Client: The target is endoribonuclease YbeY from Bacillota: MSLVIDFFDETEEVKEEYVNMIRELLEKAAQMEGVEDGTELSVTFVDNERIREINRDYRGKDQPTDVISFALEDMGEGEVEIIGADMPRMLGDLIISIPRTKEQAEEYGHSFDRELGFLALHGFLHLLGYDHMTEEDEKEMFGKQKEILGAFGLRR

The starting minibinder is: MSDEEIEQVIEMLDRMLEKRREMIKAGGRGLYILVRASMGRIYRSLKLLMEKAGDREEFRKRVGELLEKFDEIAEEFEEMKKKLEEEEARQ

Consultant: Every structure and outcome here is a prediction, with no binding measurements behind it.

Client: What does Ile33Asp + Arg41Asp do to the binder?

Consultant: It underperforms the starting design badly in silico. Ile33 originally rests against the target's Glu10, Thr44, Arg50 and Ile54, while Arg41 forms a salt bridge with target Asp93. The variant has no reliably predicted placement. Carboxylates near Glu10 and Asp93 could be repelled, though neither replacement is tested alone.

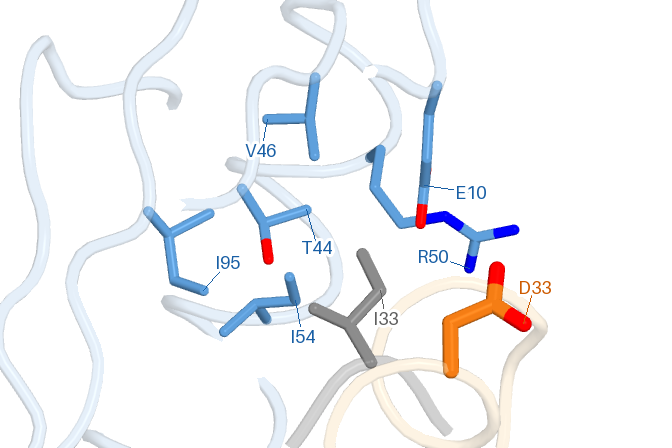
Ile33Asp near target Glu10, Thr44, Arg50 and Ile54, with the old side chain gray, the new one orange and target residues blue. Throughout, dashed lines are the polar contacts of just the one model drawn; the text goes by what most predictions agree on, which may be fewer bonds.

Client: And Arg20Met + Arg44Leu?

Consultant: This variant underperforms in silico. The arginines give up salt bridges to the target, Arg20 with Glu77 and Arg44 with Asp6 and Glu40. Met20 finds no stable partner, and the binder shifts, with Leu44 against target Met87, Pro88 and Met90. That nonpolar contact apparently cannot replace the charge pairing.

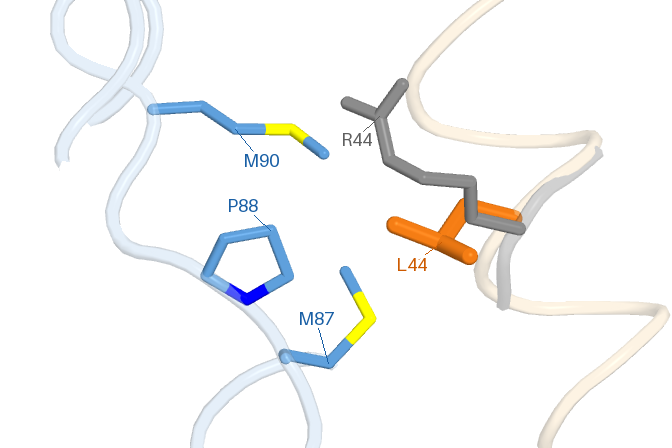
Arg44Leu by target Met87, Pro88 and Met90, with the old binder overlaid on the new pose.

Client: What about Ile33Thr alone?

Consultant: It outperforms the starting design in silico and becomes the parent. Threonine still fits against the target's Glu10, Thr44 and Ile54, and adds hydrogen bonds to Glu10 and Arg50. This partly polar site seems to suit an uncharged, branched side chain with a hydroxyl.

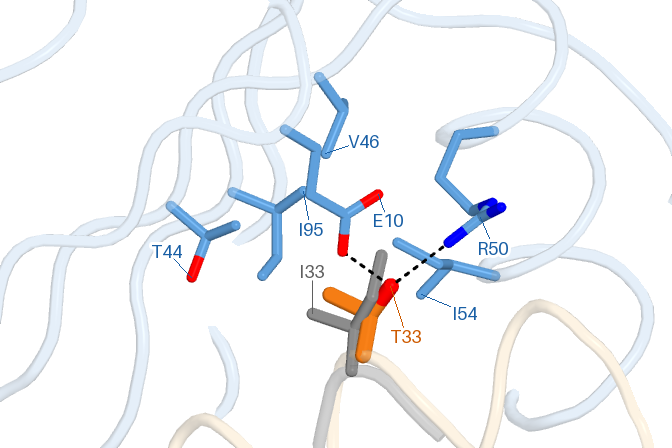
Ile33Thr among target Glu10, Thr44, Arg50 and Ile54.

Client: How does Gly30Pro fare?

Consultant: In silico, it underperforms the parent. Gly30, near the start of the binder's second helix, makes a backbone hydrogen bond to target Asp57. Proline has no amide hydrogen to donate and instead leans on target Glu53 and Ile54. Neighboring Leu31 also loses Asp57, so the exchange may be poor in this setting.

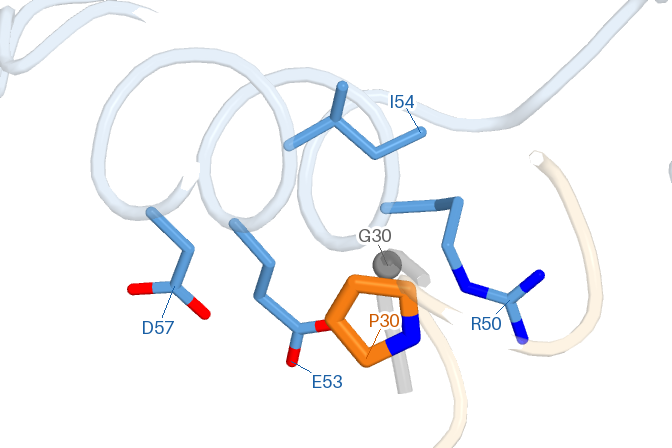
Gly30Pro beside target Glu53, Ile54 and Asp57.

Client: What happens with Arg15Lys + Arg20Asn + Lys52Glu?

Consultant: The variant underperforms in silico by a wide margin. Lys15 preserves the salt bridge to target Glu79, but Asn20 loses the one to Glu77, and Glu52 puts negative charge beside target Asp86. Either of those two changes could hurt on such an acidic surface.

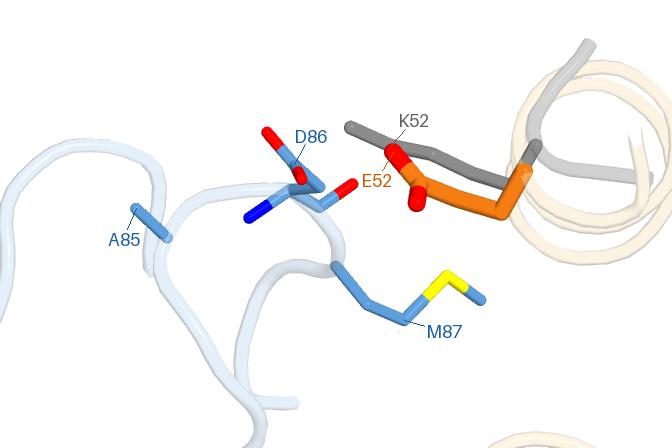
Lys52Glu next to target Ala85, Asp86 and Met87.

Client: And Ser38Arg?

Consultant: That outperforms the parent in silico and is carried forward. Ser38, in the second helix, only grazes target Asp93. Arginine reaches the target's Phe70, Ala71 and Leu72 to hydrogen-bond with their backbone, lies against Met75 and Met90, and forms salt bridges with Glu79 and Asp93. Its length and positive charge likely make use of an underfilled site, although the binder's Arg41 loses its own bridge to Asp93.

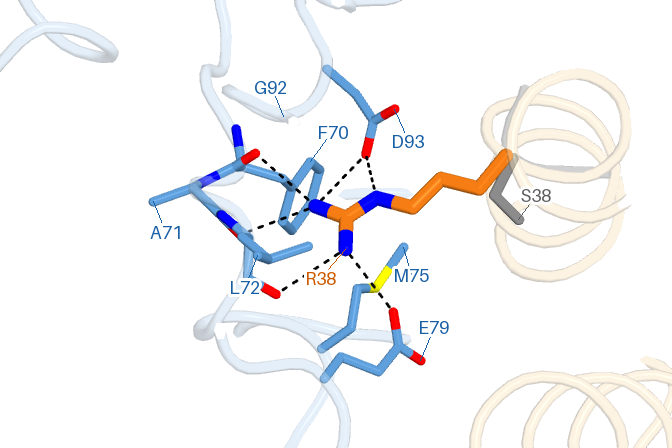
Ser38Arg with target Phe70, Ala71, Leu72, Met75, Glu79 and Asp93.

Client: What comes of Gly28Arg + Gly30Pro + Ser45Ala?

Consultant: It heavily underperforms in silico. Arg28 gains a salt bridge to target Asp57, Pro30 again trades away the backbone bond to that residue, and Ala45 settles against target Met87. Removing both glycines may strain the turn into the second helix, but the contacts alone do not explain so large a drop.

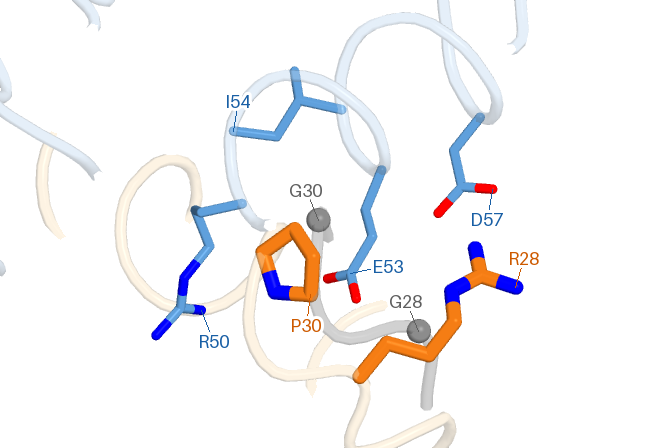
Gly30Pro and Gly28Arg near target Arg50, Glu53, Ile54 and Asp57.

Client: How about Arg20Lys?

Consultant: It underperforms sharply in silico. In this parent, Arg20 on the first helix pairs with target Glu79, and lysine keeps that bridge. Elsewhere, the binder's Leu31, Leu34 and Ala37 lose touch with target Asp57, Ile54 and Asp93, respectively. Arginine's broader charged group may help seat the binder, though the local contacts offer no explanation.

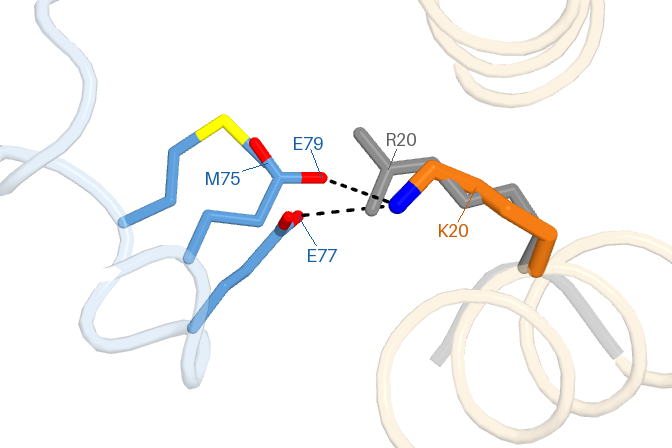
Arg20Lys near target Met75, Glu77 and Glu79.

Client: What does Arg29His + Leu34Trp + Lys52Tyr give?

Consultant: A variant that greatly underperforms in silico. His29 and Tyr52 make hydrogen bonds involving backbone atoms, but the salt bridges to target Glu53 and Asp86 disappear. Leu34 nestles among the target's Ile54, Tyr58 and Phe70, whereas tryptophan touches Tyr58 and Met75. The large ring may fit poorly, though the lost charges could matter as much.

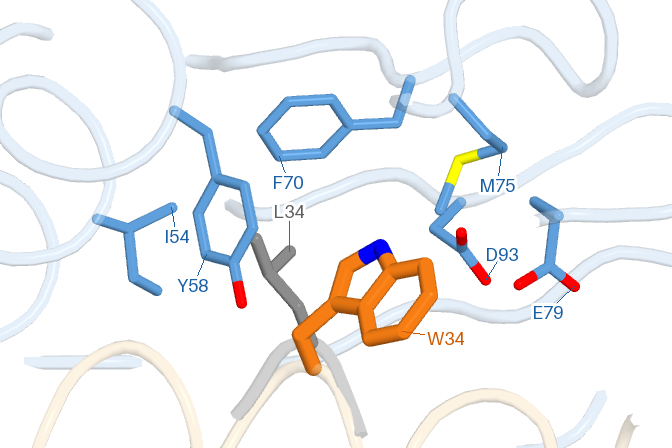
Leu34Trp among target Ile54, Tyr58, Phe70 and Met75.

Client: And Lys19Arg + Leu34Ile + Gly40Val?

Consultant: In silico, this underperforms the parent severely. Arg19 reaches target Glu77, Val40 meets target Phe8, and Ile34 swaps target Ile54 for Ile95. Meanwhile, the binder's Arg36 and Ala37 lose close contact with target Glu10 and Asp93. Branching near the backbone at 34 or 40 might disturb how the helix sits.

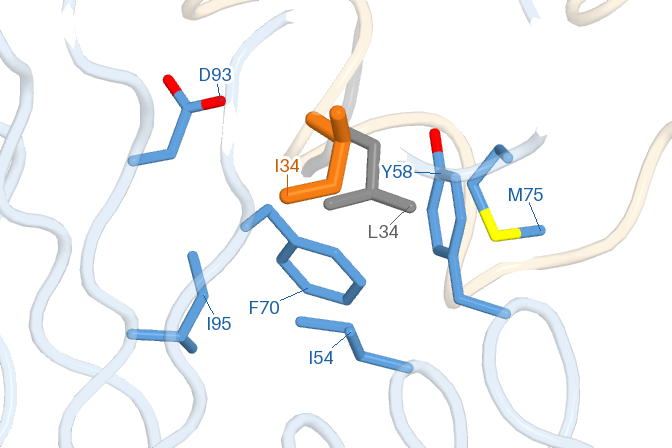
Leu34Ile with target Ile54, Tyr58, Phe70 and Ile95.

Client: What is the effect of Arg38Glu?

Consultant: It underperforms by a large margin in silico. Arginine's salt bridges and its hydrogen bonds to the target backbone vanish, and glutamate sits against the like-charged target Asp93. Together with the serine comparison, this suggests that position 38 needs a long, positive hydrogen-bond donor.

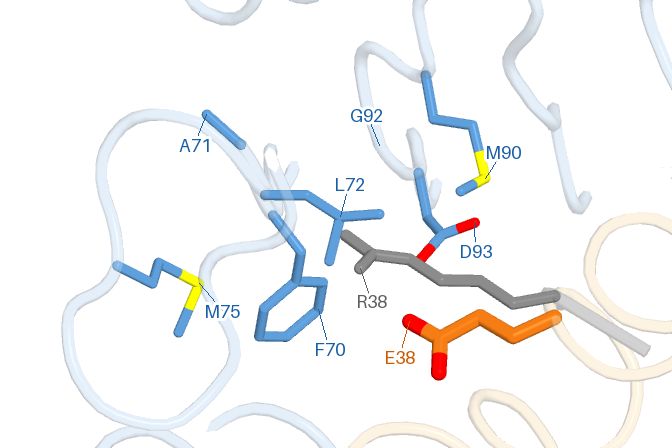
Arg38Glu near target Phe70, Ala71, Leu72 and Asp93.

Client: How does Gly30Pro + Leu31Asn + Ser45Ala do?

Consultant: It outperforms the parent in silico, and all three replacements are kept. Pro30 rests on the target's Glu53 and Ile54, Asn31 exchanges leucine's contact with Asp57 for a hydrogen bond to Tyr58, and Ala45 only brushes Met87. Since Pro30 and Ala45 fare badly alongside Arg28, the neighbors seem to matter. Asn31 may supply a polar anchor that proline removes, but no variant isolates it.

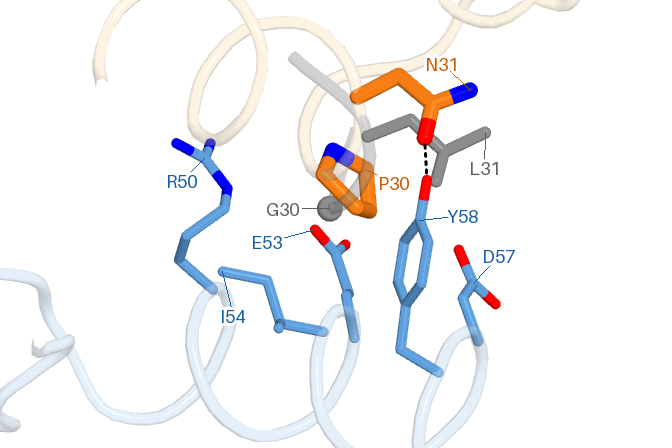
Gly30Pro and Leu31Asn by target Glu53, Ile54, Asp57 and Tyr58.

Client: What about Pro30Trp + Asn31Ile?

Consultant: The pair underperforms in silico. Trp30 spreads across the target's Glu53, Ile54, Asp57 and Tyr58 and hydrogen-bonds to Asp57, but Ile31 loses the bond to Tyr58 and has no lasting contact. Wider coverage apparently does not make up for losing the proline and asparagine together.

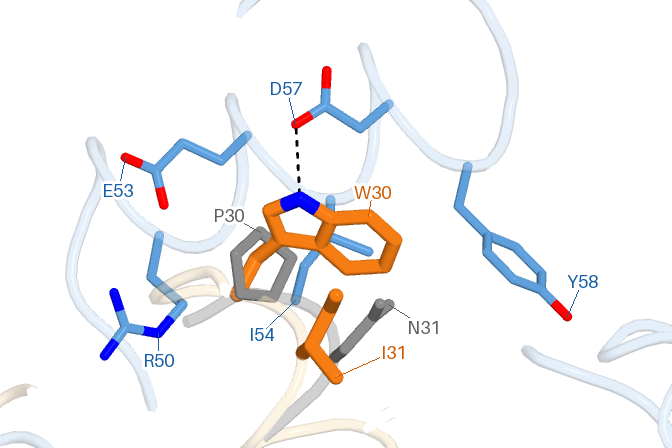
Pro30Trp and Asn31Ile by target Glu53, Ile54, Asp57 and Tyr58.

Client: And Arg15Val + Leu34Tyr + Arg36Leu?

Consultant: This one falls far behind, underperforming the parent in silico. Val15 cannot keep arginine's hydrogen bond to the backbone of target Glu77. Tyr34 loses the target's Ile54 and Ile95, and Leu36 retains Phe8 but forfeits the salt bridge to Glu10. Lost polar links and a poorer fit at 34 are both plausible causes.

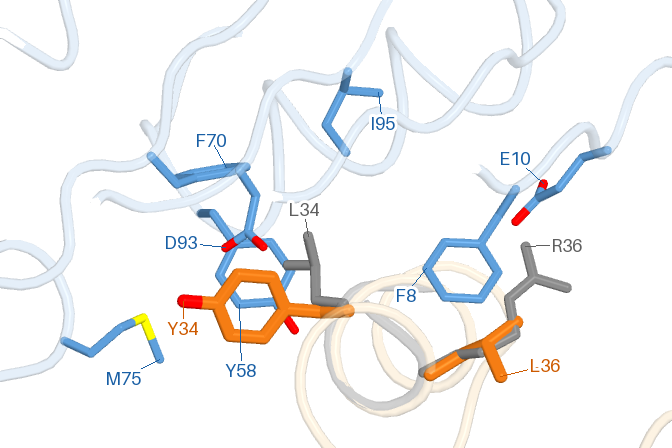
Leu34Tyr and Arg36Leu with target Phe8, Glu10, Tyr58, Phe70 and Ile95.

Client: What happens with Arg41Ile + Lys83Glu?

Consultant: The variant outperforms in silico and becomes the parent. Ile41 keeps arginine's packing against the target's Glu40, Leu41 and Met90, while giving up the Gly92 backbone bond and the Asp93 salt bridge. The binder's Ala37 gains a backbone hydrogen bond to target Ser42. With Arg38 already serving Asp93, a compact nonpolar residue may let the helix sit better. Position 83, in the third helix, has no persistent target contact before or after, but its contribution cannot be excluded.

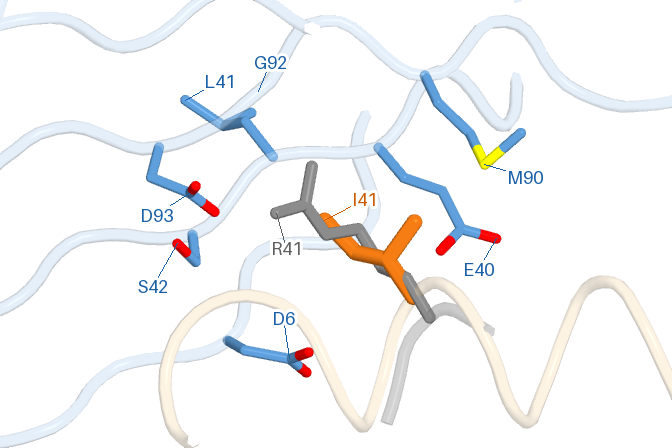
Arg41Ile among target Glu40, Leu41, Ser42, Met90 and Asp93.

Client: And Glu5Gln?

Consultant: It roughly matches the parent in silico, so Glu5 stays. Glutamate lies against target Ala85, and glutamine only skims it. Charge at this spot on the first helix seems to matter little.

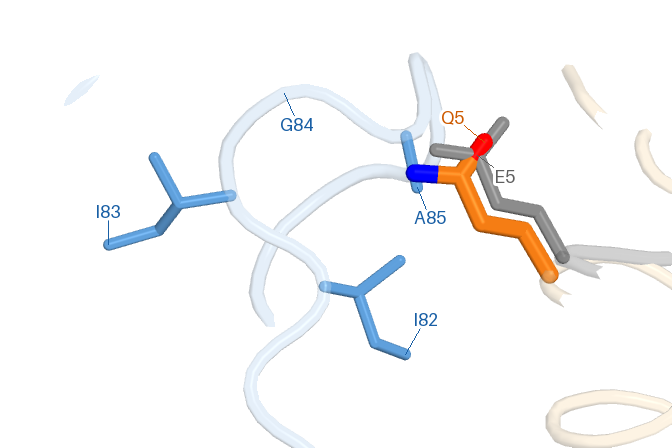
Glu5Gln near target Ile82, Ile83, Gly84 and Ala85.

Client: Which design is best overall?

Consultant: The one carrying Gly30Pro + Leu31Asn + Ile33Thr + Ser38Arg + Arg41Ile + Ser45Ala + Lys83Glu. It far outperforms the start in silico, with a confidently predicted interface.

Its sequence is: MSDEEIEQVIEMLDRMLEKRREMIKAGGRPNYTLVRARMGIIYRALKLLMEKAGDREEFRKRVGELLEKFDEIAEEFEEMKKELEEEEARQ

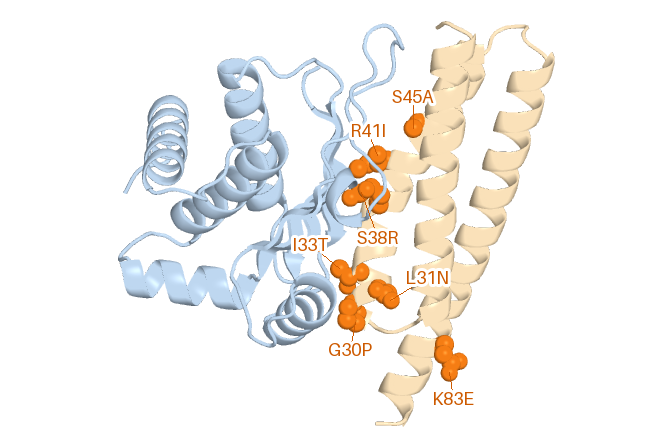
The final complex, with the target pale blue, the binder pale orange and side chains that differ from the start as orange spheres.

Client: What does this target want from a binder?

Consultant: The predictions favor a second helix that mixes snug packing with well-placed polar groups. Single replacements give the clearest evidence: threonine at 33 to hydrogen-bond with target Glu10 and Arg50, arginine at 38 to reach target Asp93 and the backbone around Phe70, and, on the first helix, arginine over lysine at 20, facing target Glu77 and Glu79.

With less certainty, because the replacements come in groups, they favor Pro30 together with Asn31 by the target's Ile54 and Tyr58, leucine at 34 against Tyr58 and Phe70, and isoleucine at 41 against Met90. They also favor keeping the binder's Arg36, Arg44 and Lys52 opposite target Glu10, Asp6 with Glu40, and Asp86, respectively.

The predictions argue against acidic side chains facing these carboxylates, aromatic rings at 34, and proline at 30 on its own. Added contact area does not reliably compensate when an existing hydrogen bond or salt bridge is lost.